# A minibinder for a DUF2383 domain-containing protein

The target is a DUF2383 domain-containing protein from Eubacteriales.

Target sequence: MMYNDEEMLNFVYQNTEMGLEGISHLVERLEPEAHGFNGALHAQQKEYHSLLHACEDMLDERNVQIQPVSAMAKASSHVMASAKTMVDRSPEKMAEMMAQGNAMGIIKATQHLKAYDGQDERVRDIANKLLETEKANFNEMLKFL

Starting binder sequence: DRLEEFVEELMERFEDIVNSDDPEEALEELEDEVEDLIDDDDLDPEGAKLLRDFLDIFEEALKDDDDDDYDFWFDFFDFFFD

This is the structural model for those sequences.
């Protein structure tokens, strides 16, 4: 199974968008001060915003439609509903959730890169950027477990 | 912390497993190692749950290609709140 440039871009977009959705709901639930944690979470949010915009720009250049709006809206509603039922809002619990999400992203990005046969180096670069971002953020969250 | 070290080691193993010839077989070996670690070492129930949860996430991530990448986020968020 091989992924072309557009399939890879779609993966990076979807992974980043859903990660950003989850992070943003956690940010809304932050309490004043867990030394360093709030800053780390805001930094991840910012990184995901940047990555998402880069993906959007490349998709726009190619005149590629980003996946069906109904699928994205359904997924976003599920993320919001899950975040609203969160009872434990400690930095430790949020860090655990983030580390697990980063791990999922690392695995999926590794799988896609292994199966990628597109020719556009910028697409490979953005996929690698996603992978490195997930790894760095995973290691950062471990500090708060 | 020993738990942090185990989680770092798991993530390195996950990448190796994804790149291996038989990821499902390699995952079974890792699962056995983690259960042995839990049984042999003095891990409290929360530490043991954390390691098992990472294995469950890895197993979910190894599922063959979904038609829609949003499907794994559904499974992931359900996992958070069970």
């Amino acid at each position: 199974m091989m992924y072309n440039d557009e399939e890879m871009l779609n993966f990076v977009y979807q992974n980043t968008e859903m990660g950003l959705e989850g992070i943003s709901h956690l940010v809304e639930r932050l309490e004043p001060e867990a030394h360093g944690f709030n800053g780390a979470l805001h930094a991840q949010q910012k990184e995901y915003h940047s990555l998402l915009h880069a993906c959007e720009d490349m998709l726009d250049e190619r005149n590629v439609q980003i996946q069906p709006v109904s699928a994205m809206a359904k997924a976003s509603s599920h993320v919001m509903a899950s975040a609203k039922t969160m009872v434990d809002r400690s930095p430790e619990k949020m860090a655990e959730m983030m580390a697990q999400g980063n791990a999922m992203g690392i695995i999926k990005a590794t799988q896609h890169l292994k199966a990628y046969d597109g020719q556009d180096e910028r697409v490979r670069d953005i996929a690698n950027k996603l992978l490195e971002t997930e790894k760095a953020n995973f290691n950062e969250m471990l500090k708060f477990l | 912390d020993r738990l942090e070290e185990f989680v770092e080691e798991l993530m390195e193993r996950f990448e190796d497993i994804v790149n291996s010839d038989d990821p499902e077989e390699a995952l079974e070996e890792l699962e056995d190692e983690v259960e042995d670690l839990i049984d042999d070492d003095d891990l409290d129930p929360e530490g043991a749950k954390l390691l098992r949860d990472f294995l469950d996430i890895f197993e979910e991530a190894l599922k063959d290609d979904d038609d829609d990448d949003y499907d794994f986020w559904f499974d992931f968020f359900d996992f958070f709140f069970d």

All structures here are models, and the effects on binding are predicted from them rather than measured.

## Helix 4 and its neighbors

The first step makes L50Y + Y70F in the binder. Leu50 rests against the target's Glu96, while Tyr70 lies among its Gln14, Met18, Gln67, Met72 and Ala75. The pair is predicted to destabilize the complex. Tyr50 adds target Leu145, but Phe70 trades its surroundings for target Val69 and Ala71. The missing hydroxyl may let the ring drift, though either mutation could be responsible.

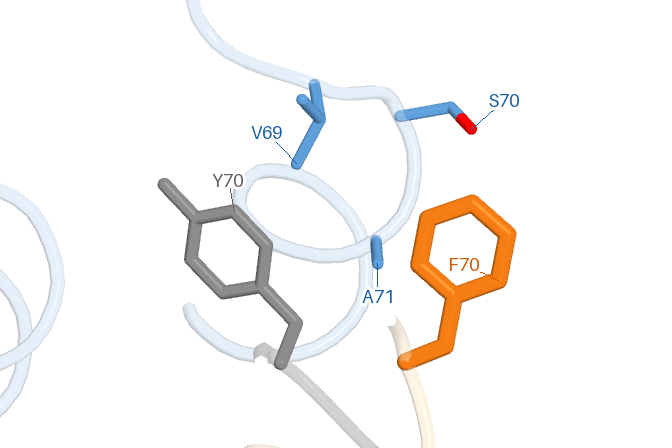
Y70F near target Val69, Ser70 and Ala71, with the old binder overlaid on the new pose, the old side chain gray, the new one orange and the target blue. Throughout, dashed lines are the polar contacts of just the one model drawn; the text counts only contacts that most of the models share.

Next comes F58Y + F81I. Binder Phe58 touches target Ile107, and Phe81 covers target Ser82, Ala83, Met86 and Met97. The predicted effect is deleterious. Tyr58 keeps its partner, but Ile81 only grazes target His78 and Ser82, probably because a short, branched side chain cannot reach the methionines.

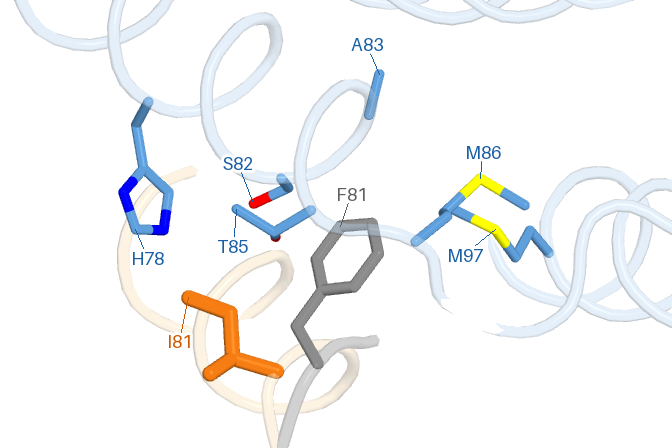
F81I with target His78, Ser82, Ala83, Thr85, Met86 and Met97.

In E15Y + D68T, the binder gives up Glu15, which touches target Ile106 and forms a salt bridge with Lys135, and Asp68, which skims target Gln14 and Ala71. This is predicted to be deleterious. Tyr15 lies against target Thr110 and Lys135, and Thr68 finds no lasting partner. An uncharged ring is probably a poor substitute for the ion pair.

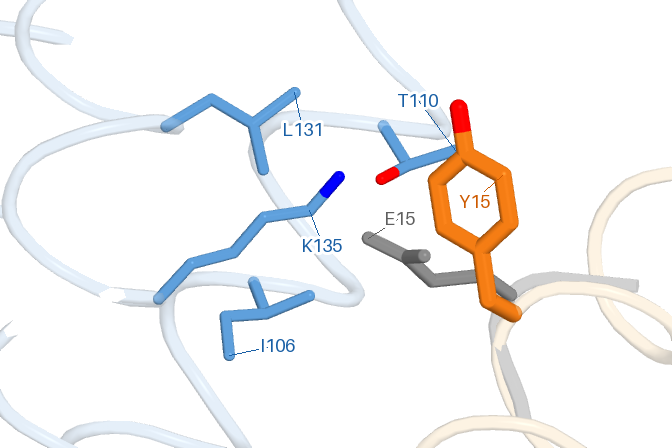
E15Y with target Ile106, Thr110, Leu131 and Lys135.

L50V + Y70R + F77L revisits binder Leu50, beside target Glu96, and Tyr70, in the site around target Met18. It also replaces Phe77, which touches target Val79 and Ser82. The combination is predicted to be neutral, and the parent sequence stays. Val50 retreats from Glu96 and Arg70 holds no stable contact, while Leu77 meets target Met18 and Val79. Either Tyr70 is dispensable here or gains elsewhere, such as binder Phe79 reaching target Gln100, offset its loss.

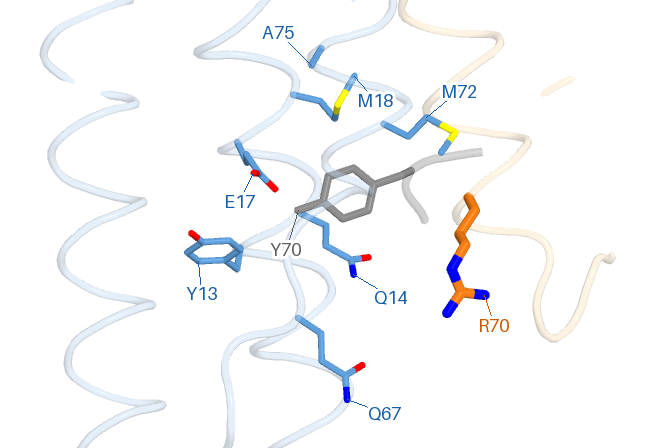
Y70R with target Tyr13, Gln14, Glu17, Met18, Gln67, Met72 and Ala75.

## The chain ends and the aromatic face

E4A + D82N changes both ends of the binder, where Glu4 leans on target Leu142 and Asp82 has no regular partner. The step is predicted to stabilize the complex and becomes the parent sequence. Ala4 brushes target Leu142 and Leu145, Asn82 remains free, and binder Phe77 gains target Met18. The contacts explain little, but shedding negative charge may suit a very acidic binder, particularly beside leucines.

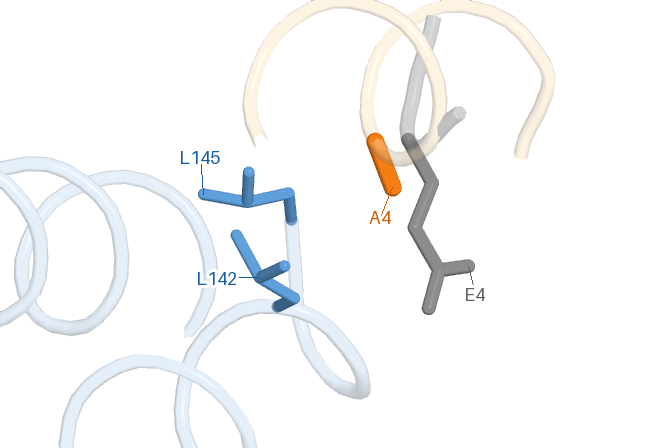
E4A with target Leu142 and Leu145.

F58Y + F72E + F81N replaces three binder phenylalanines. Phe58 touches target Ile107, Phe72 spans target Met104 and Lys108, and Phe81 occupies the patch around target Met86 and Met97. The complex is predicted to be strongly destabilized. Tyr58 still meets Ile107, but Glu72 and Asn81 both disengage, as one might expect of polar groups facing methionine-rich surfaces.

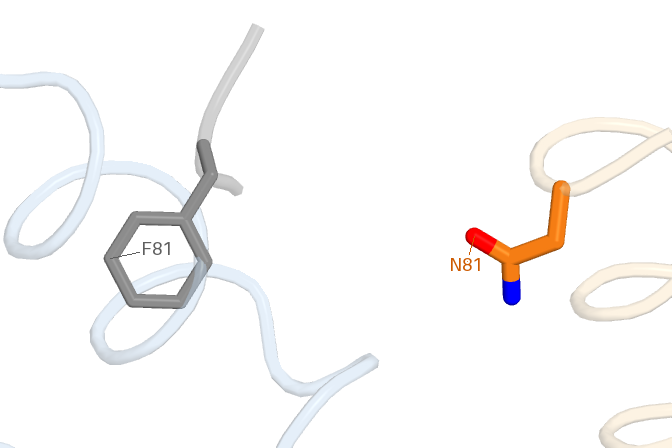
F81N, with the old binder overlaid on the new pose and no target residue close enough to draw.

The next step is I57L + D75G + F80A. Binder Ile57 contacts target Gln100 and Met104, Asp75 has no consistent partner, and Phe80 sits against target Leu26 and Met97. These mutations are predicted to be beneficial and join the parent sequence.

Leu57 keeps the same partners, Gly75 stays out of contact, and Ala80 only skirts target Lys93, Met97 and Gln100. Binder Phe81 now reaches target Leu26 and makes a backbone hydrogen bond to Thr85, while binder Asp64 and Tyr70 engage target Lys108 and Glu17, respectively. Removing one ring may let its neighbor settle, although the loss of another acid could matter too.

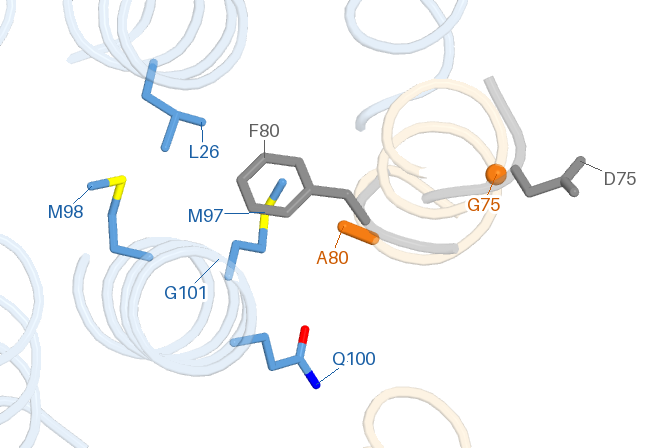
F80A and D75G with target Leu26, Met97, Met98, Gln100 and Gly101.

F74M + A80N + F81L alters the same face. Binder Phe74 lies along target Lys74, Ala75 and His78, Ala80 sits lightly by target Gln100, and Phe81 extends from target Leu26 to Met97. The prediction is a less stable complex. Asn80 hydrogen-bonds to Gln100, but Met74 loses His78, and Leu81 loses Leu26 and the Thr85 bond. Hydrophobicity alone seems not to replace the breadth of these rings.

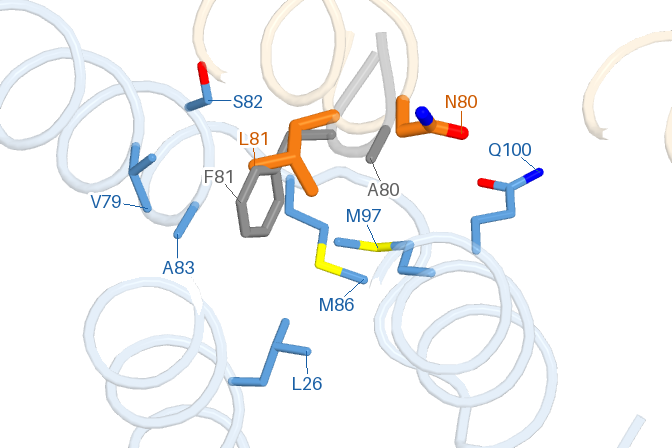
F81L and A80N with target Leu26, Val79, Ser82, Ala83, Met86, Met97 and Gln100.

E8D + D78E + F81W involves binder Glu8, against target Leu142, and Asp78, hydrogen-bonded to target His78 and Ser82, along with Phe81 in its patch. It is predicted to be deleterious. Asp8 retains Leu142, but Glu78 touches His78 without the hydrogen bonds. Trp81 gains target Gly22 while leaving Ala83, Thr85 and Met86. Both longer side chains probably overshoot a close fit.

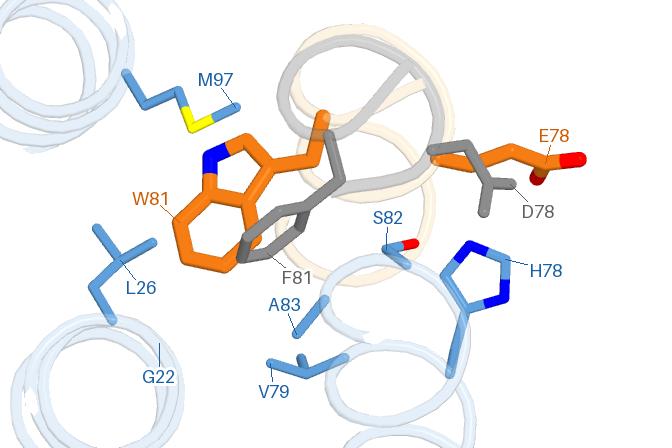
F81W and D78E with target Gly22, Leu26, His78, Val79, Ser82, Ala83 and Met97.

## Helix 1 and the rim

In A4F + M11F + D67V, binder Ala4 starts near target Leu142 and Leu145, Met11 nestles among target Ala103, Ile106, Ile107 and Phe138, and Asp67 brushes target Met1. The step is predicted to be severely deleterious. The model gives no reliable placement of the binder, so new contacts cannot be read. A rigid ring crowding the Met11 site is only one possibility.

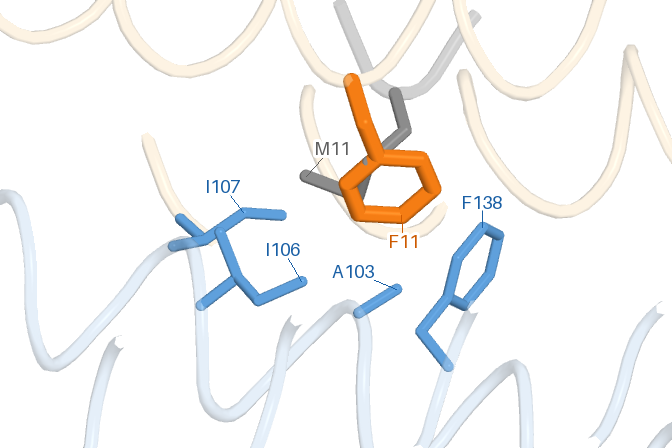
M11F with target Ala103, Ile106, Ile107 and Phe138.

E8Q + F77M changes binder Glu8, next to target Leu142, and Phe77, which now spans target Met18, Gly22 and Val79. This is predicted to destabilize the complex. Gln8 preserves its contact, whereas Met77 keeps only Val79, and binder Tyr70 loses target Glu17. A slender side chain may cover the surface around Gly22 less well than a ring.

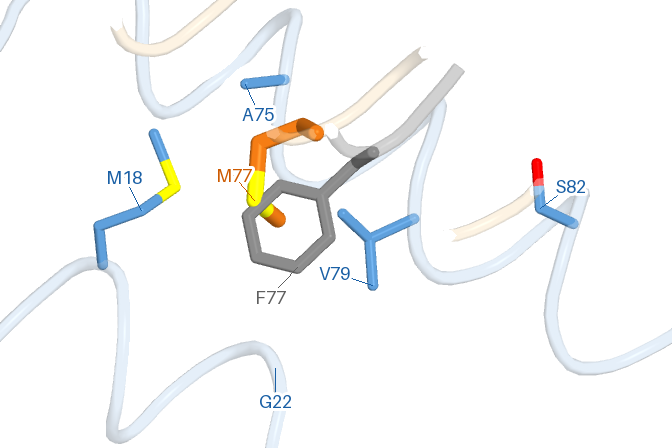
F77M with target Met18, Gly22, Ala75, Val79 and Ser82.

With L50I + A80N, the binder changes Leu50, against target Glu96, and Ala80, at the fringe of target Lys93, Met97 and Gln100. A deleterious effect is predicted. Ile50 keeps Glu96, and Asn80 touches Met97 and hydrogen-bonds to Gln100. However, binder Asp78 and Phe81 lose their bonds to target Ser82 and Thr85, so the new bond may come at its neighbors' expense.

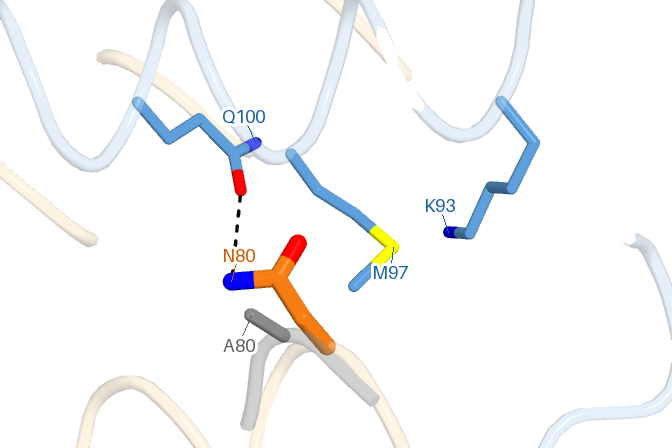
A80N with target Lys93, Met97 and Gln100.

D1M + D68Y replaces two binder loop residues that only graze target Leu145 and Gln14, respectively. The pair is predicted to lower the stability of the complex. Binder Met1 stays free, while Tyr68 reaches target Phe11, Gln14, Lys108 and His112. Binder Trp73 loses target Met104 and Phe81 loses its Thr85 bond, suggesting that the added rim contact disturbs the center. Evidently, removing acids is not enough.

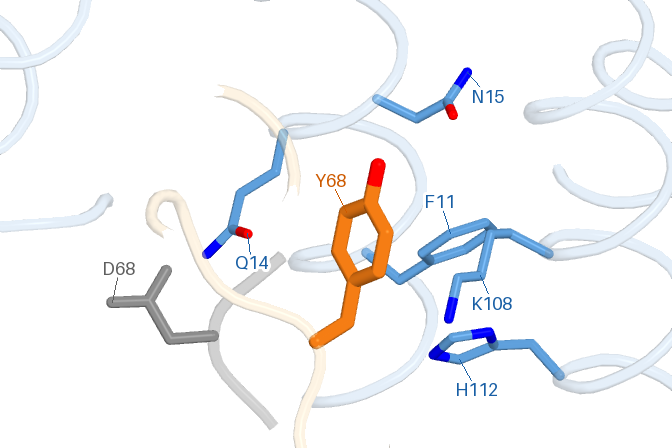
D68Y with target Phe11, Gln14, Asn15, Lys108 and His112.

Next is M11L + D53N. Binder Met11 fills the site between target Ala103, Ile106, Ile107 and Phe138, and Asp53 lies near the like-charged target Glu96. The step is predicted to destabilize the complex substantially. Asn53 removes that charge pairing and sits loosely by Glu96 and target Gln100, but Leu11 loses Ala103 and Ile107. The site probably favors methionine's length and flexibility, though neither mutation is tested alone.

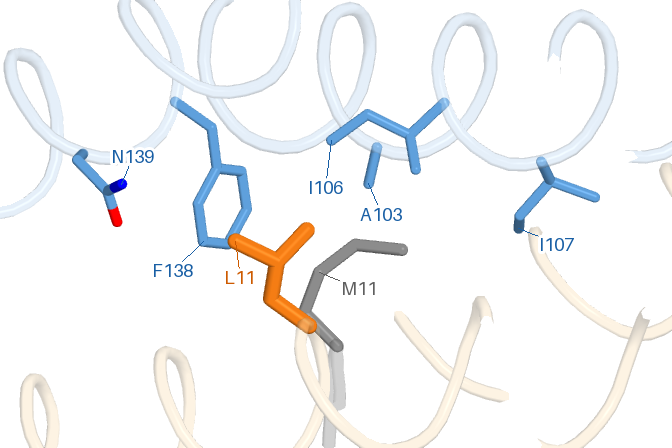
M11L with target Ala103, Ile106, Ile107, Phe138 and Asn139.

## Both ends of helix 4

F76S + A80S + F81W changes binder Phe76, over target Gln100 and Gly101, Ala80, near target Met97, and Phe81, in the Leu26–Met86 patch of the target. It is predicted to be deleterious. The binder shifts, with Ser76 just reaching target Met104, Ser80 detached and Trp81 skimming Met97. Even the distant binder Val18 loses target Ile107, Thr110 and Gln111, so these rings may help position the whole binder.

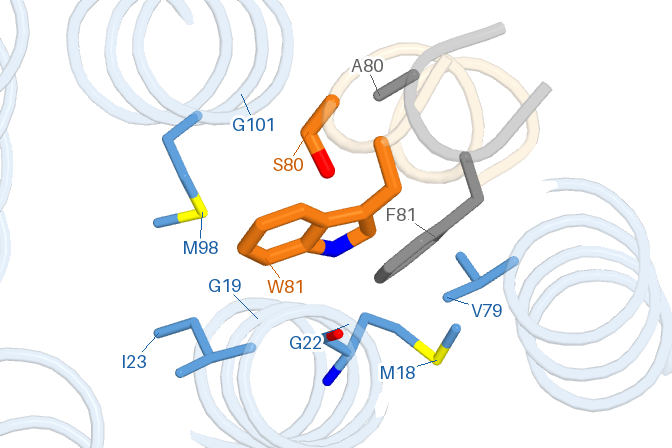
F81W and A80S, with the old binder overlaid on the new pose, near target Met18, Gly19, Gly22, Ile23, Val79, Met98 and Gly101.

D53E + F81Y lengthens the binder acid beside target Glu96 and adds a hydroxyl to the ring against target Leu26, Met86 and Met97. The predicted destabilization is large. Glu53 hydrogen-bonds to target Gln100 but remains near Glu96, and Tyr81 loses all stable contact. The largely nonpolar patch may have no place for a hydroxyl.

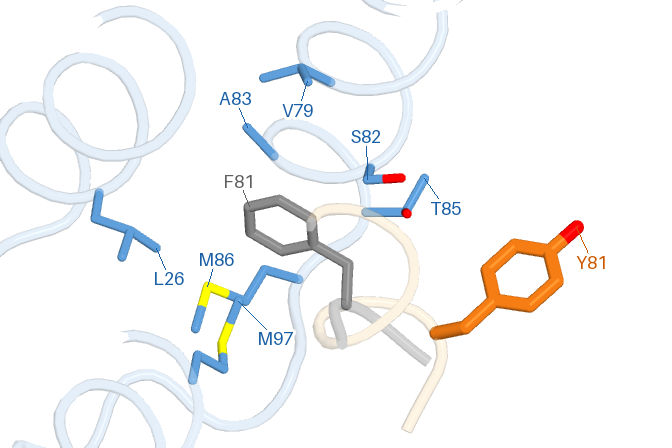
F81Y with target Leu26, Val79, Ser82, Ala83, Thr85, Met86 and Met97.

In N19Y + Y70L, binder Asn19 begins at the edge of target Thr110 and Lys114, while Tyr70 touches target Gln14, Met18, Gln67 and Ala75 and hydrogen-bonds to Glu17. The pair is predicted to be strongly deleterious. Tyr19 settles against Thr110 and Lys114, Leu70 cannot bond to Glu17, and the salt bridge from binder Asp64 to target Lys108 disappears. Since an earlier step tolerated losing Tyr70, the cost may reflect its newer hydrogen bond or the bulk at position 19.

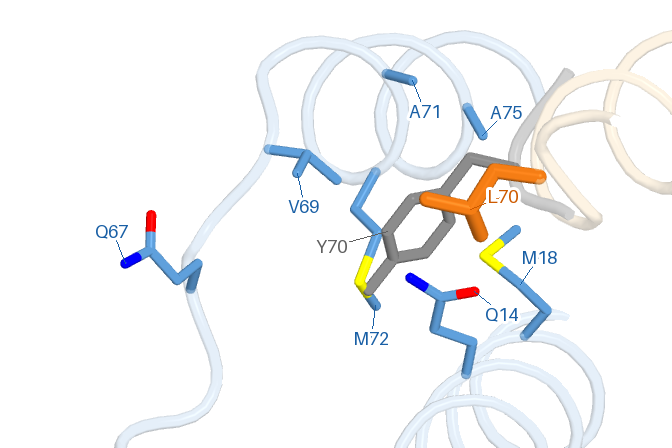
Y70L with target Gln14, Met18, Gln67, Val69, Ala71, Met72 and Ala75.

F58L + F72E removes the binder rings that lie against target Ile107 and against target Met104 and Lys108. A sharp loss of stability is predicted. Leu58 scarcely reaches Ile107, and Glu72 forms a salt bridge with Lys108 while binder Asp64 loses its own. Swapping one ion pair for another probably cannot repay the lost nonpolar contact.

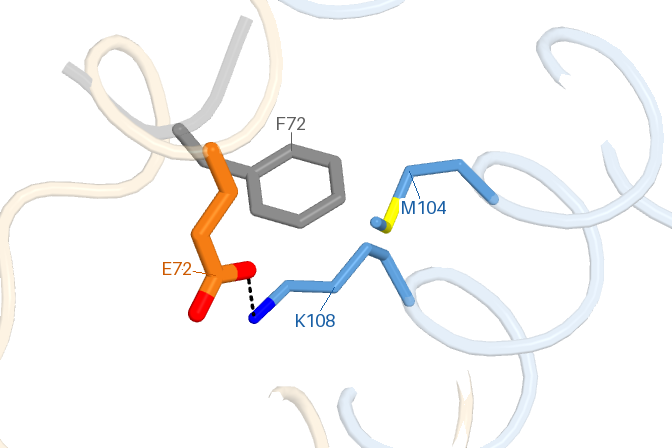
F72E with target Met104 and Lys108.

D67V + F76H + F81N changes binder Asp67, which grazes target Met1, Phe76, over target Gln100 and Gly101, and Phe81, in its methionine-lined patch. The combination is predicted to be highly deleterious. The binder moves, bringing Val67 against target Tyr3 and His112, while His76 disengages and Asn81 only brushes target Lys93. The new loop contacts appear unable to replace the two nonpolar rings.

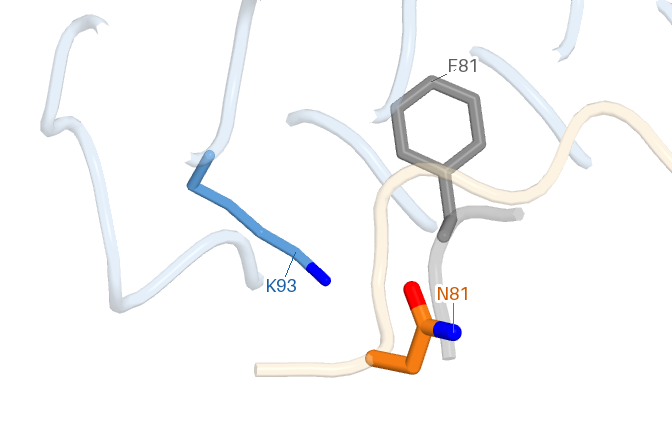
F81N near target Lys93, with the old binder overlaid on the new pose.

## The whole interface

The best design carries E4A + I57L + D75G + F80A + D82N. Its interface is modeled with confidence, and it is predicted to form a much more stable complex than the starting binder.

Final binder sequence: DRLAEFVEELMERFEDIVNSDDPEEALEELEDEVEDLIDDDDLDPEGAKLLRDFLDLFEEALKDDDDDDYDFWFGFFDFAFN

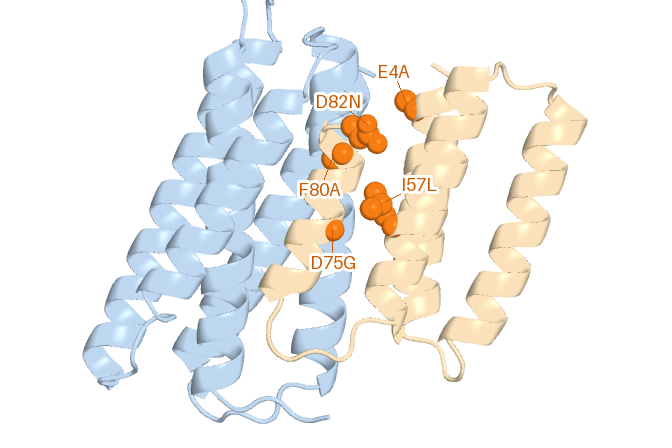
The final complex, with the target pale blue, the binder pale orange and side chains that differ from the start as orange spheres.

The predictions favor broad nonpolar coverage of the target's helices, although combined mutations leave individual preferences uncertain. On binder helix 4, that means phenylalanine at 81 for target Leu26, Met86 and Met97, since every step replacing it fares worse. Phe72, Phe74, Phe76 and Phe77 extend the cover, with the untested Trp73 between target Met18 and Met104. On helices 1 and 3, a flexible Met11 and an aromatic Phe58 suit the surface around target Ile107, alongside the untested Phe54.

The favored polar contacts pair binder Glu15 with target Lys135, Asp64 with Lys108, Tyr70 with Glu17, and Asp78 with His78 and Ser82. Small residues at binder positions 4 and 80 and uncharged ones at 75 and 82 accompany the predicted gains. The models argue against polar replacements for the central phenylalanines, changes of shape at 11 or 81, and new rim contacts that disturb the existing fit.